# Minibinder design against an archaeal fumarylacetoacetase-like protein

The target is a fumarylacetoacetase-like C-terminal domain-containing protein from Archaea.

Target sequence: MSLSWAVFRNYEGHAKEILGDVTDYPRFFLMPPSAIIEADSTGKNDVKLLAPDEHIDFEVEMVIRLGQDLLPEKMCVGIDTTNRTRQTLAKKEGWPWLEGKGFKGSGVLGTWTNWDSRPVEIGLIQNGQIKQQDSTKKMVHSVEKLLFHLKNWYDITPGDYLWTGTPEGVGPMKLGDSIECWMNNEDGEKISSLFATCV

Starting binder sequence: RVFTEEEKEKIYQAMEDYLEVIAKAKDKLLNLLAMLDVLEDDYGVEFSEEDVEVFSDILENEGLDELLEALKEKVNQ

Co-folded model of the target and the binder:
């Protein structure tokens, strides 16, 4: 059973925060195994909008799958689908974020490629318009740092996923939207793809 | 904070996109708060508690066009 460990806010240029963060170390939330949907071999993997009349956002991320040695084995582009209506309520009430982040099909994965520690570019196109595009070198915490903190406090297991955060440019999705995500290596070659329709 | 013209264009587009969500929402106030949360967290806009009260009043007593104008004024300062 593979858990998803998702980092809270990991790209430069984040909005104003309360300096109530006592430390600069990464903080995580979970997505259960039931939230994750794998793409087919062509990268097709639809986003299911369970409550399409609510505010549901895309968040493109680099996703890492851990190998038997608890080190990165595979990576892909993914969508951390977020129900903002429910997340915002949970933030206001001090409730867990599970309704906004861990619902059925919220973790939408693209095609897997072998892990390479070098930076990659990830991006998202909504209905032909680029909405997110950035390099993983903009991450505040590196993959190595994320794994260090996970191993120090939690029991991670082989096959778990690490969701490494989203760059700027999040926005809402609606029924019928066409979403395309990509991951390019440093040479500009596409190494992971995701093609979704919002249903 | 002072936004570049490119940043303003992105913020305005996000405002318009989220207002379409609010227009359809059953709980418009909750979805207003969700939009403001995203604009702060992901677009760098700052809102005071007084701003939120003003936006809530506009949403309840005026309309989405007036709300968009008020939101844009906050970014153009």
């Amino acid at each position: 059973m593979s858990l998803s460990w998702a980092v809270f806010r990991n790209y430069e240029g984040h909005a104003k925060e309360i300096l109530g963060d006592v430390t600069d170390y990464p903080r995580f939330f979970l997505m259960p195994p039931s939230a994750i949907i794998e793409a087919d071999s062509t990268g097709k993997n639809d986003v299911k909008l369970l409550a399409p009349d609510e505010h549901i956002d895309f968040e493109v991320e680099m996703v890492i799958r851990l190998g038997q040695d608890l080190l990165p084995e595979k990576m892909c582009v993914g969508i951390d689908t977020t129900n903002r209506t429910r997340q915002t309520l949970a933030k206001k009430e001090g409730w867990p974020w599970l309704e906004g982040k861990g619902f059925k099909g919220s973790g939408v994965l693209g095609t897997w490629t072998n892990w390479d520690s070098r930076p990659v570019e990830i991006g998202l196109i909504q209905n032909g318009q680029i909405k997110q595009q950035d390099s993983t070198k903009k991450m505040v915490h590196s993959v190595e740092k994320l794994l260090f903190h996970l191993k120090n406090w939690y029991d991670i297991t082989p096959g778990d996923y690490l969701w490494t955060g989203t760059p700027e440019g999040v926005g809402p999705m609606k029924l019928g939207d066409s979403i395309e995500c990509w991951m390019n290596n440093e040479d500009g070659e596409k190494i992971s793809s995701l093609f979704a329709t919002c249903v | 904070r002072v936004f570049t013209e490119e940043e303003k264009e992105k913020i305005y587009q996000a405002m318009e996109d989220y207002l379409e969500v609010i227009a359809k929402a059953k709980d418009k106030l909750l979805n207003l708060l969700a939009m403001l949360d995203v604009l702060e967290d992901d677009y760098g806009v700052e809102f005071s508690e007084e701003d939120v009260e003003v936006f809530s009043d506009i949403l309840e007593n005026e309309g989405l066009d007036e709300l968009l104008e008020a939101l844009k004024e906050k970014v153009n300062q």

All structures and binding outcomes here are computed predictions, not measurements.

## 1. Y43V

Swapping in Y43V is predicted to leave the design a far weaker binder. In the starting design, Y43 on binder helix 2 rests against target G169 and hydrogen bonds to the backbone of target V170. With valine, the binder cannot be placed on the target with any confidence. A short side chain with no hydroxyl probably cannot reach or hold this loop. The starting design remains the current lead.

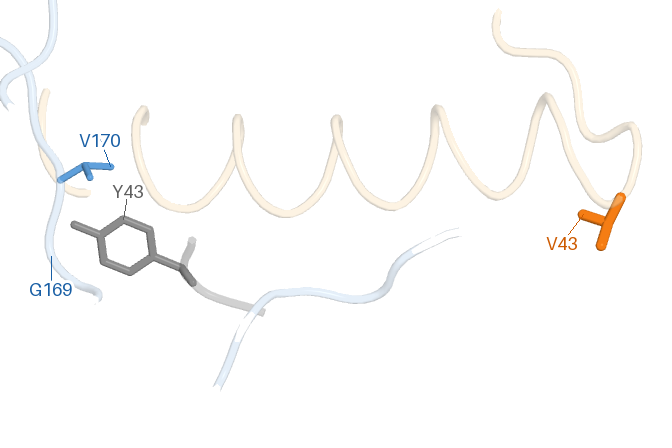
Y43V overlaid on the earlier design's pose, with the old side chain in gray, the new one in orange and target G169 and V170 in blue. Here and below, any dashes link polar atoms that lie close in one sampled model; the text counts only contacts that most of the models share.

## 2. L33M

For L33M, the call is that predicted binding is sharply down. L33, on binder helix 2, only grazes target T88 and K92, yet the mutant has no reliable modelled position on the target. Such light contacts do not explain the drop, though leucine may help hold the helix in shape. The swap is dropped.

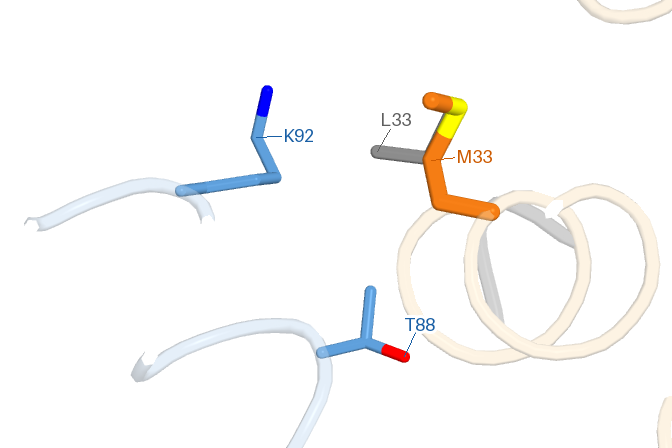
L33M overlaid on the earlier design's pose, beside target T88 and K92.

## 3. A25S

The A25S mutant looks like an improvement in the prediction. Position 25 lies in a binder loop and just brushes target D53 as either alanine or serine. The gains appear elsewhere: binder E20 settles against target K174, and binder N31 forms a hydrogen bond to the backbone of target D53. Serine may act indirectly, adjusting the loop so that the flanking helices sit better. A25S is carried forward in the current lead.

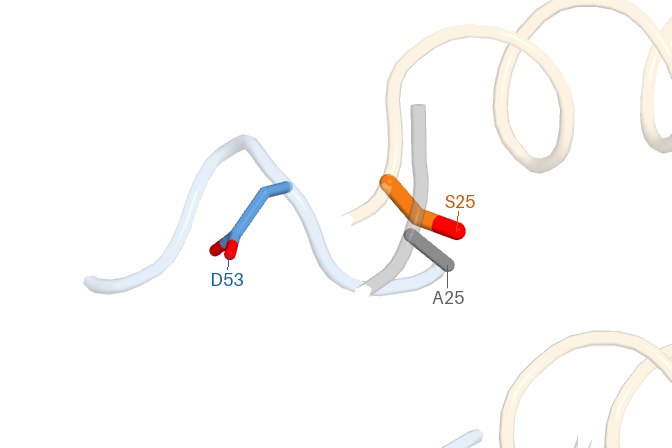
Close-up of A25S with target D53.

## 4. D17K

In silico, the affinity of the D17K mutant declines steeply relative to the current lead. D17, on binder helix 1, makes a salt bridge with target K131 and lies against target P172. Lysine keeps the proline contact but puts a positive charge beside K131, and this turn from attraction to repulsion is the likely cause. The contacts gained with A25S also disappear, and a new salt bridge from binder D42 to target R84 does not compensate. D17 stays.

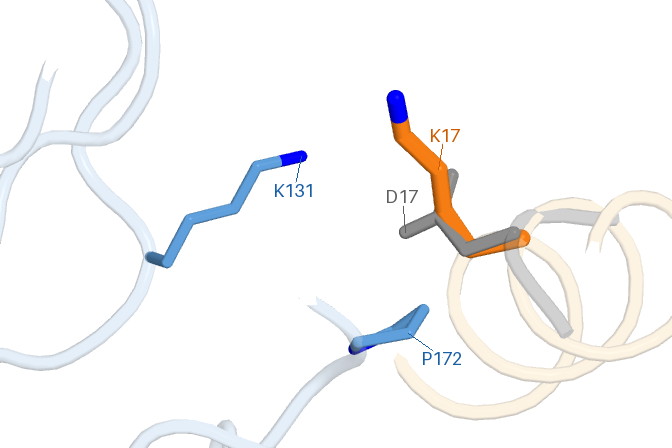
Close-up of D17K with target K131 and P172.

## 5. E7Q

According to the prediction, the E7Q mutant binds the target better than the current lead. Position 7, on binder helix 1, has no lasting contact with the target before or after the swap, so the contacts do not explain the gain. Removing a negative charge from an acidic binder might improve the overall electrostatics. The current lead is now E7Q/A25S.

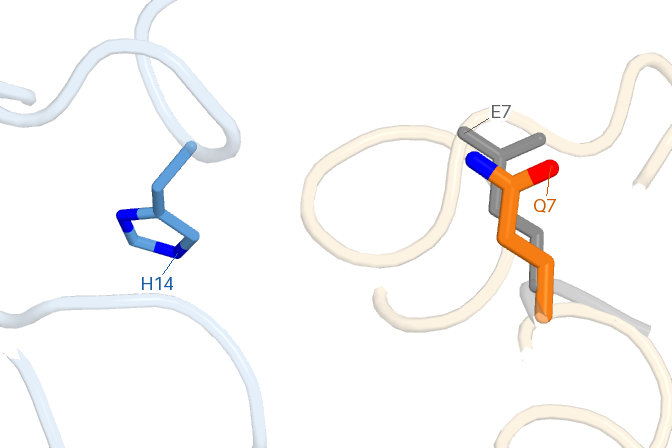
Close-up of E7Q with target H14.

## 6. D41E

Swapping in D41E is expected to leave the design about as good a binder as the current lead. D41, on binder helix 2, forms salt bridges with target R9, K16 and K91. The longer glutamate bridges only to R9. Keeping a negative charge near this basic patch may matter more than the exact pairing. The swap is not adopted.

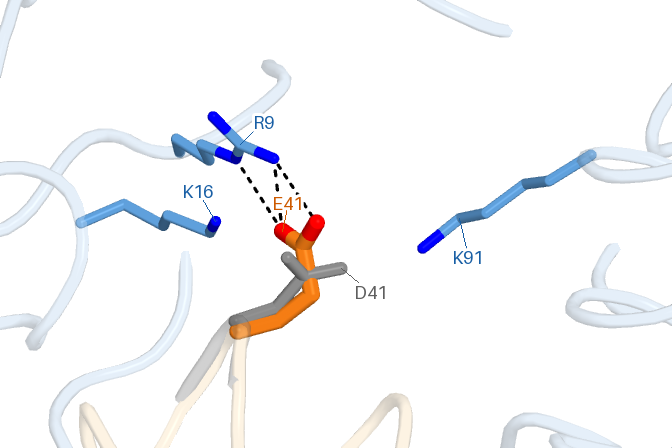
Close-up of D41E with target R9, K16 and K91.

## 7. E20Y

The call for E20Y is that modelled binding is down. E20, on binder helix 1, lies along target K174 and forms a salt bridge with it, whereas the uncharged tyrosine only skims that lysine. Binder N31 also loses its hydrogen bonds with target D53 and H55. The charge pair probably helps to seat this edge of the interface, and E20 is kept.

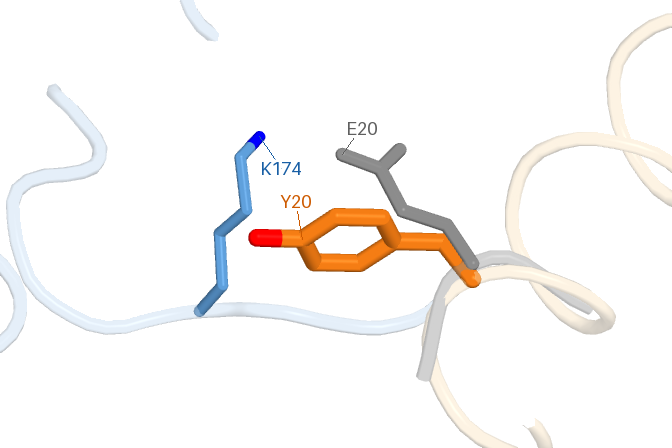
Close-up of E20Y with target K174.

## 8. D17P

As modelled, the D17P mutant looks like a large step backward. Proline still touches target P172 but cannot form the salt bridge to target K131. Further along helix 1, binder E20, V21 and I22 lose contact with target K174, P172 and H55, respectively, perhaps because proline distorts the helix. What this mutant shares with D17K is the missing acid, which suggests that pairing with K131 is the main job of the position. The swap is rejected.

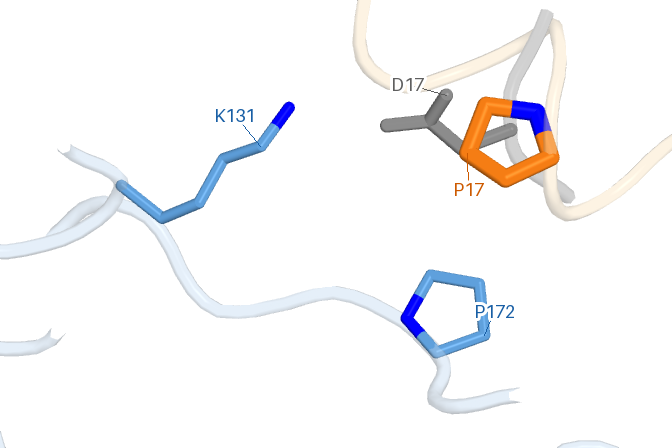
Close-up of D17P with target K131 and P172.

## 9. K26N

The computed affinity of the K26N mutant falls below that of the current lead. K26, in the binder loop, makes only glancing contact with target D53, and asparagine turns this into a hydrogen bond. However, binder N31 loses its bond to the backbone of that same residue, and binder E20 and I22 no longer nestle against target K174 and H55. The new bond may come at the expense of a better overall fit. The current lead keeps K26.

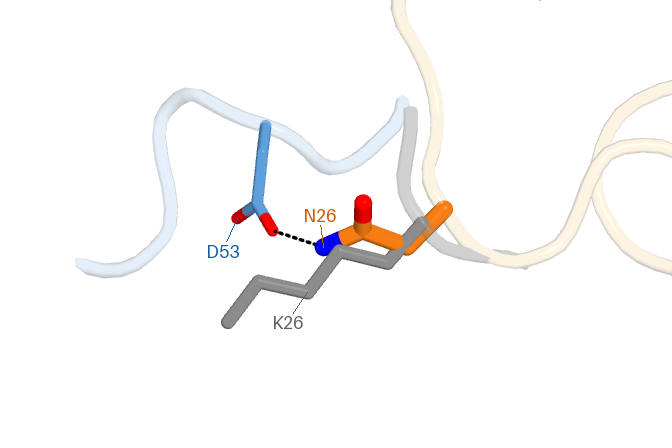
Close-up of K26N with target D53.

## 10. D42G

The prediction has the D42G mutant binding worse than the current lead. D42, on binder helix 2, hydrogen bonds to target H14 and sits against both H14 and V170. Glycine gives these up for a faint touch on target E168, and neighboring binder D41 fits less closely against target R9. Removing the side chain probably leaves a gap and may also loosen the helix. The swap is discarded.

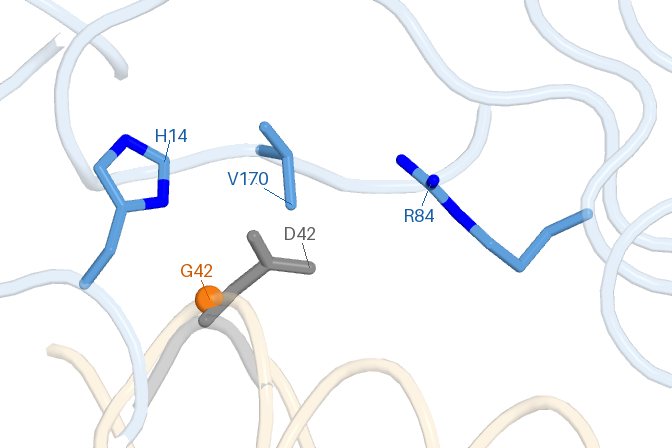
Close-up of D42G with target H14, R84 and V170.

## 11. N31Q

Swapping in N31Q is predicted to make the design a much weaker binder. N31, on binder helix 2, hydrogen bonds to target T85 and the backbone of target D53, while its own backbone bonds to target H55. Glutamine keeps the T85 bond and still touches H55, but the bonds to D53 and H55 are gone. Since the amide group is the same, the extra methylene probably makes the side chain too long for this polar site. N31 stays.

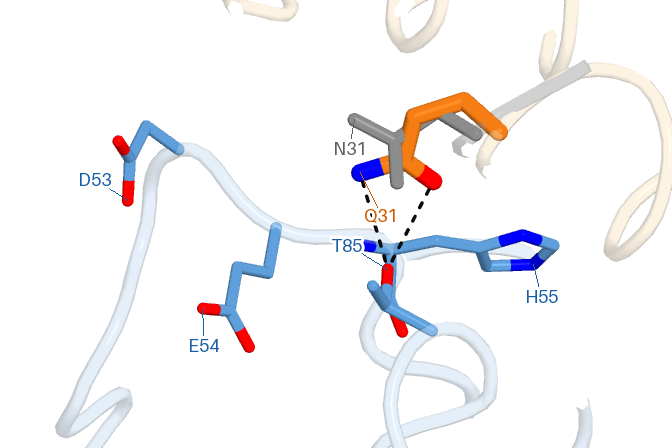
Close-up of N31Q with target D53, E54, H55 and T85.

## 12. K26Y

For K26Y, the computed call is that binding is down. Tyrosine, like lysine, hardly meets target D53 from this binder loop position, so the ring adds no useful contact. Elsewhere, binder D42 loses its close fit against target H14. These changes do not clearly explain the decline, and the current lead is unchanged.

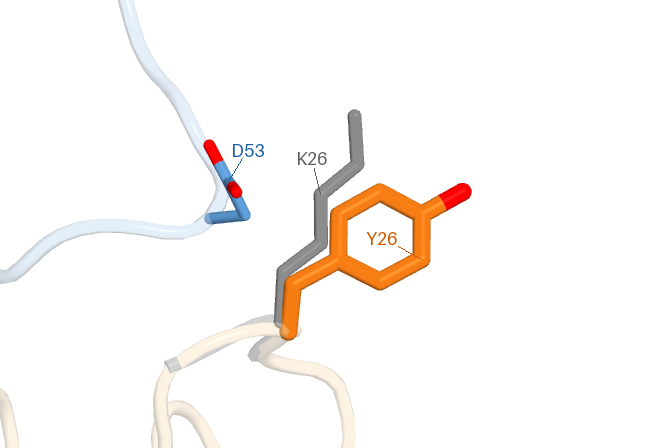
Close-up of K26Y with target D53.

## 13. D42F

The D42F mutant looks like a wash in the prediction. Phenylalanine loses the hydrogen bond to target H14 but spreads across target H14, R84, T166 and V170. Binder Y18 gains hydrogen bonds to the backbone of target V170 and G171, while binder E20, I22 and N31 give up contacts. Gains and losses appear to cancel. Taken with D42G, this suggests that position 42 needs a side chain to fill the space, though not necessarily a charged one. D42 is retained.

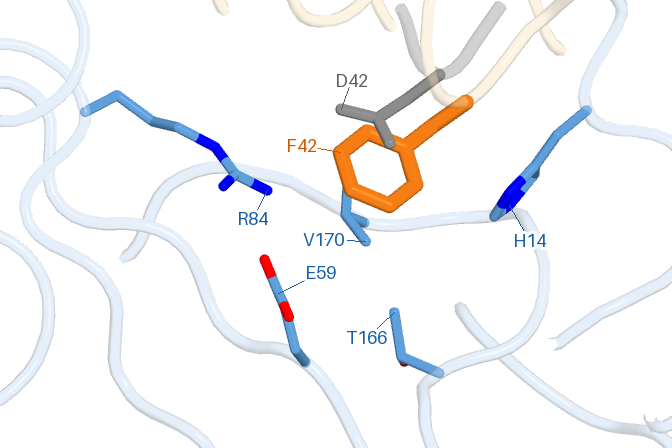
Close-up of D42F with target H14, R84, T166 and V170.

## 14. I22T

In silico, the affinity of the I22T mutant improves over the current lead. I22, on binder helix 1, leans on target H55, and threonine replaces that contact with a hydrogen bond. Binder V21 and S25 also close up against target K174 and D53, although binder D41 and D42 sit less snugly on target R9 and H14. Threonine is branched like isoleucine but smaller and polar, which probably suits the histidine better. The current lead becomes E7Q/I22T/A25S.

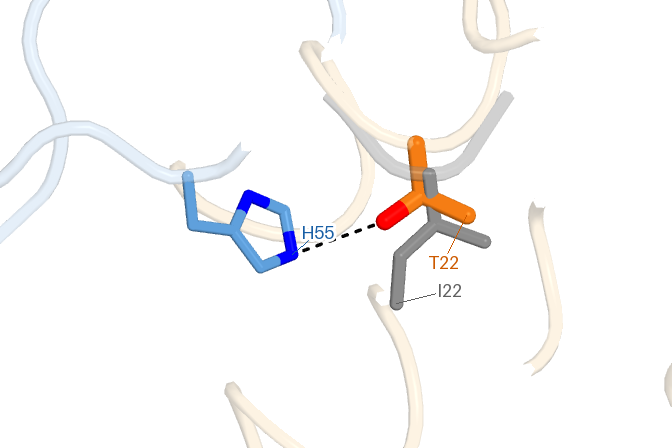
Close-up of I22T with target H55.

## 15. D42Y

According to the prediction, the D42Y mutant binds about as well as the current lead. Tyrosine trades the hydrogen bond with target H14 for one with target E59, stays against target V170 and adds contact with target R84. As with phenylalanine, an aromatic ring seems to fit here without offering a net advantage. The swap is not carried forward.

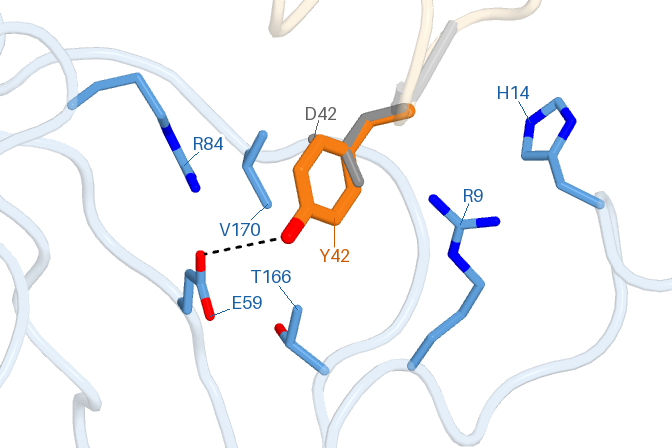
Close-up of D42Y with target H14, E59, R84 and V170.

## 16. D41E

Swapping in D41E, this time with I22T present, is expected to give a roughly equally good binder. In the current lead, D41 forms salt bridges with target R9 and K91, and its backbone hydrogen bonds to R9. Glutamate keeps just the R9 salt bridge and comes to rest against target K16. That pairing survives in both backgrounds, which may be why either acid serves. D41 stays.

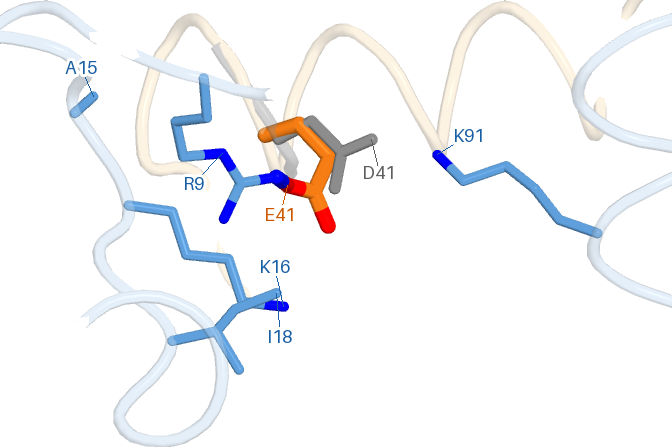
Close-up of D41E with target R9, K16 and K91.

## 17. D37P

The call on D37P is that predicted binding is down. D37, on binder helix 2, sits against target T88, hydrogen bonds to it and forms a salt bridge with target K91. Proline retains only a light touch on T88. Binder D41 also loses its bridge to K91, and binder A34 shifts from target R84 toward T88. The lost polar contacts are the likely cause, perhaps along with strain from a proline inside a helix. The swap is dropped.

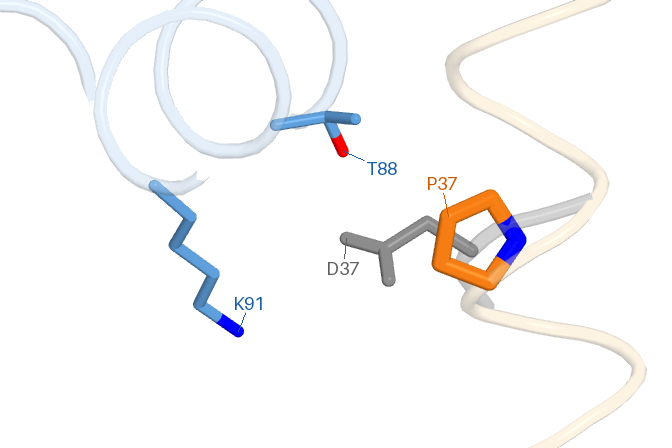
Close-up of D37P with target T88 and K91.

## 18. K26E

As modelled, the K26E mutant looks like a wash. Glutamate, like lysine, scarcely reaches target D53 from the binder loop. That the charge can be reversed with so little effect suggests that attraction to D53 contributes little here. The current lead keeps K26.

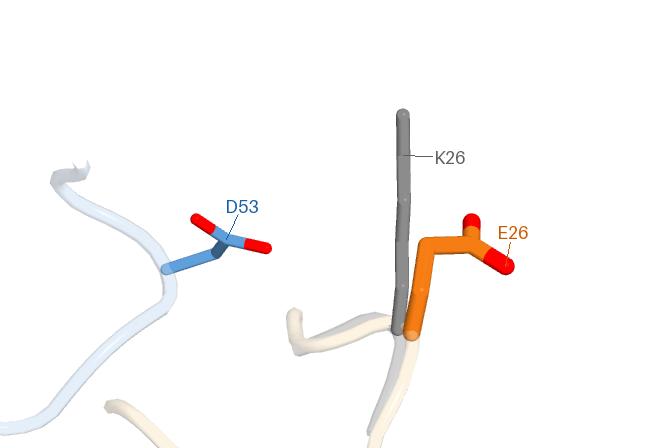
Close-up of K26E with target D53.

## Final design

The best design is E7Q/I22T/A25S. It is predicted to bind far better than the starting design, and its interface is modelled with confidence.

Final binder sequence: RVFTEEQKEKIYQAMEDYLEVTAKSKDKLLNLLAMLDVLEDDYGVEFSEEDVEVFSDILENEGLDELLEALKEKVNQ

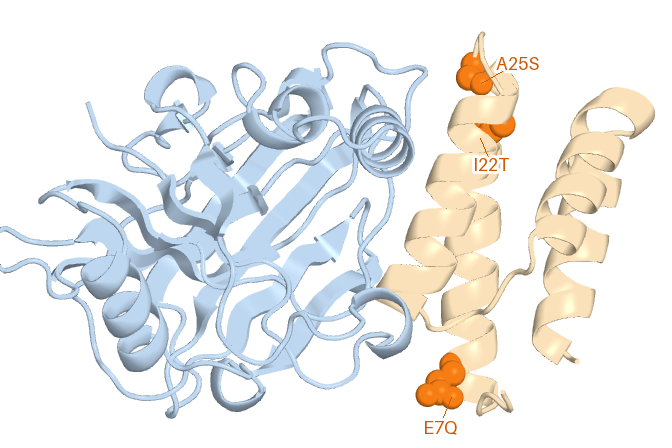
The whole final complex, with the target in pale blue, the binder in pale orange and the side chains changed by E7Q/I22T/A25S as orange spheres.

## What this target wants from a binder

The predictions favor a binder that meets the target's basic residues with acids. Binder D17 opposite target K131 is the most sensitive of these, and E20 near target K174 and D37 near target K91 are also worth keeping. At binder position 41, either aspartate or glutamate can pair with target R9.

They also favor closely fitted hydrogen bonding: asparagine at binder position 31 among target D53, H55 and T85, threonine at 22 beside target H55, and tyrosine at 43 against target G169 and V170. Binder Y18 lies among target H55, D57, G171 and P172 and looks central, although no mutant tests it. Binder position 42 accepts aspartate or an aromatic ring. Serine at 25 and glutamine at 7 are preferred to the starting residues, apparently for indirect reasons.

The predictions argue against a positive charge at binder position 17, a longer amide at 31, valine at 43, tyrosine at 20, glycine at 42 and proline in place of the helical acids. Binder positions with little target contact still need care: 33 strongly prefers leucine to methionine, and 26 does better with lysine or glutamate than with asparagine or tyrosine.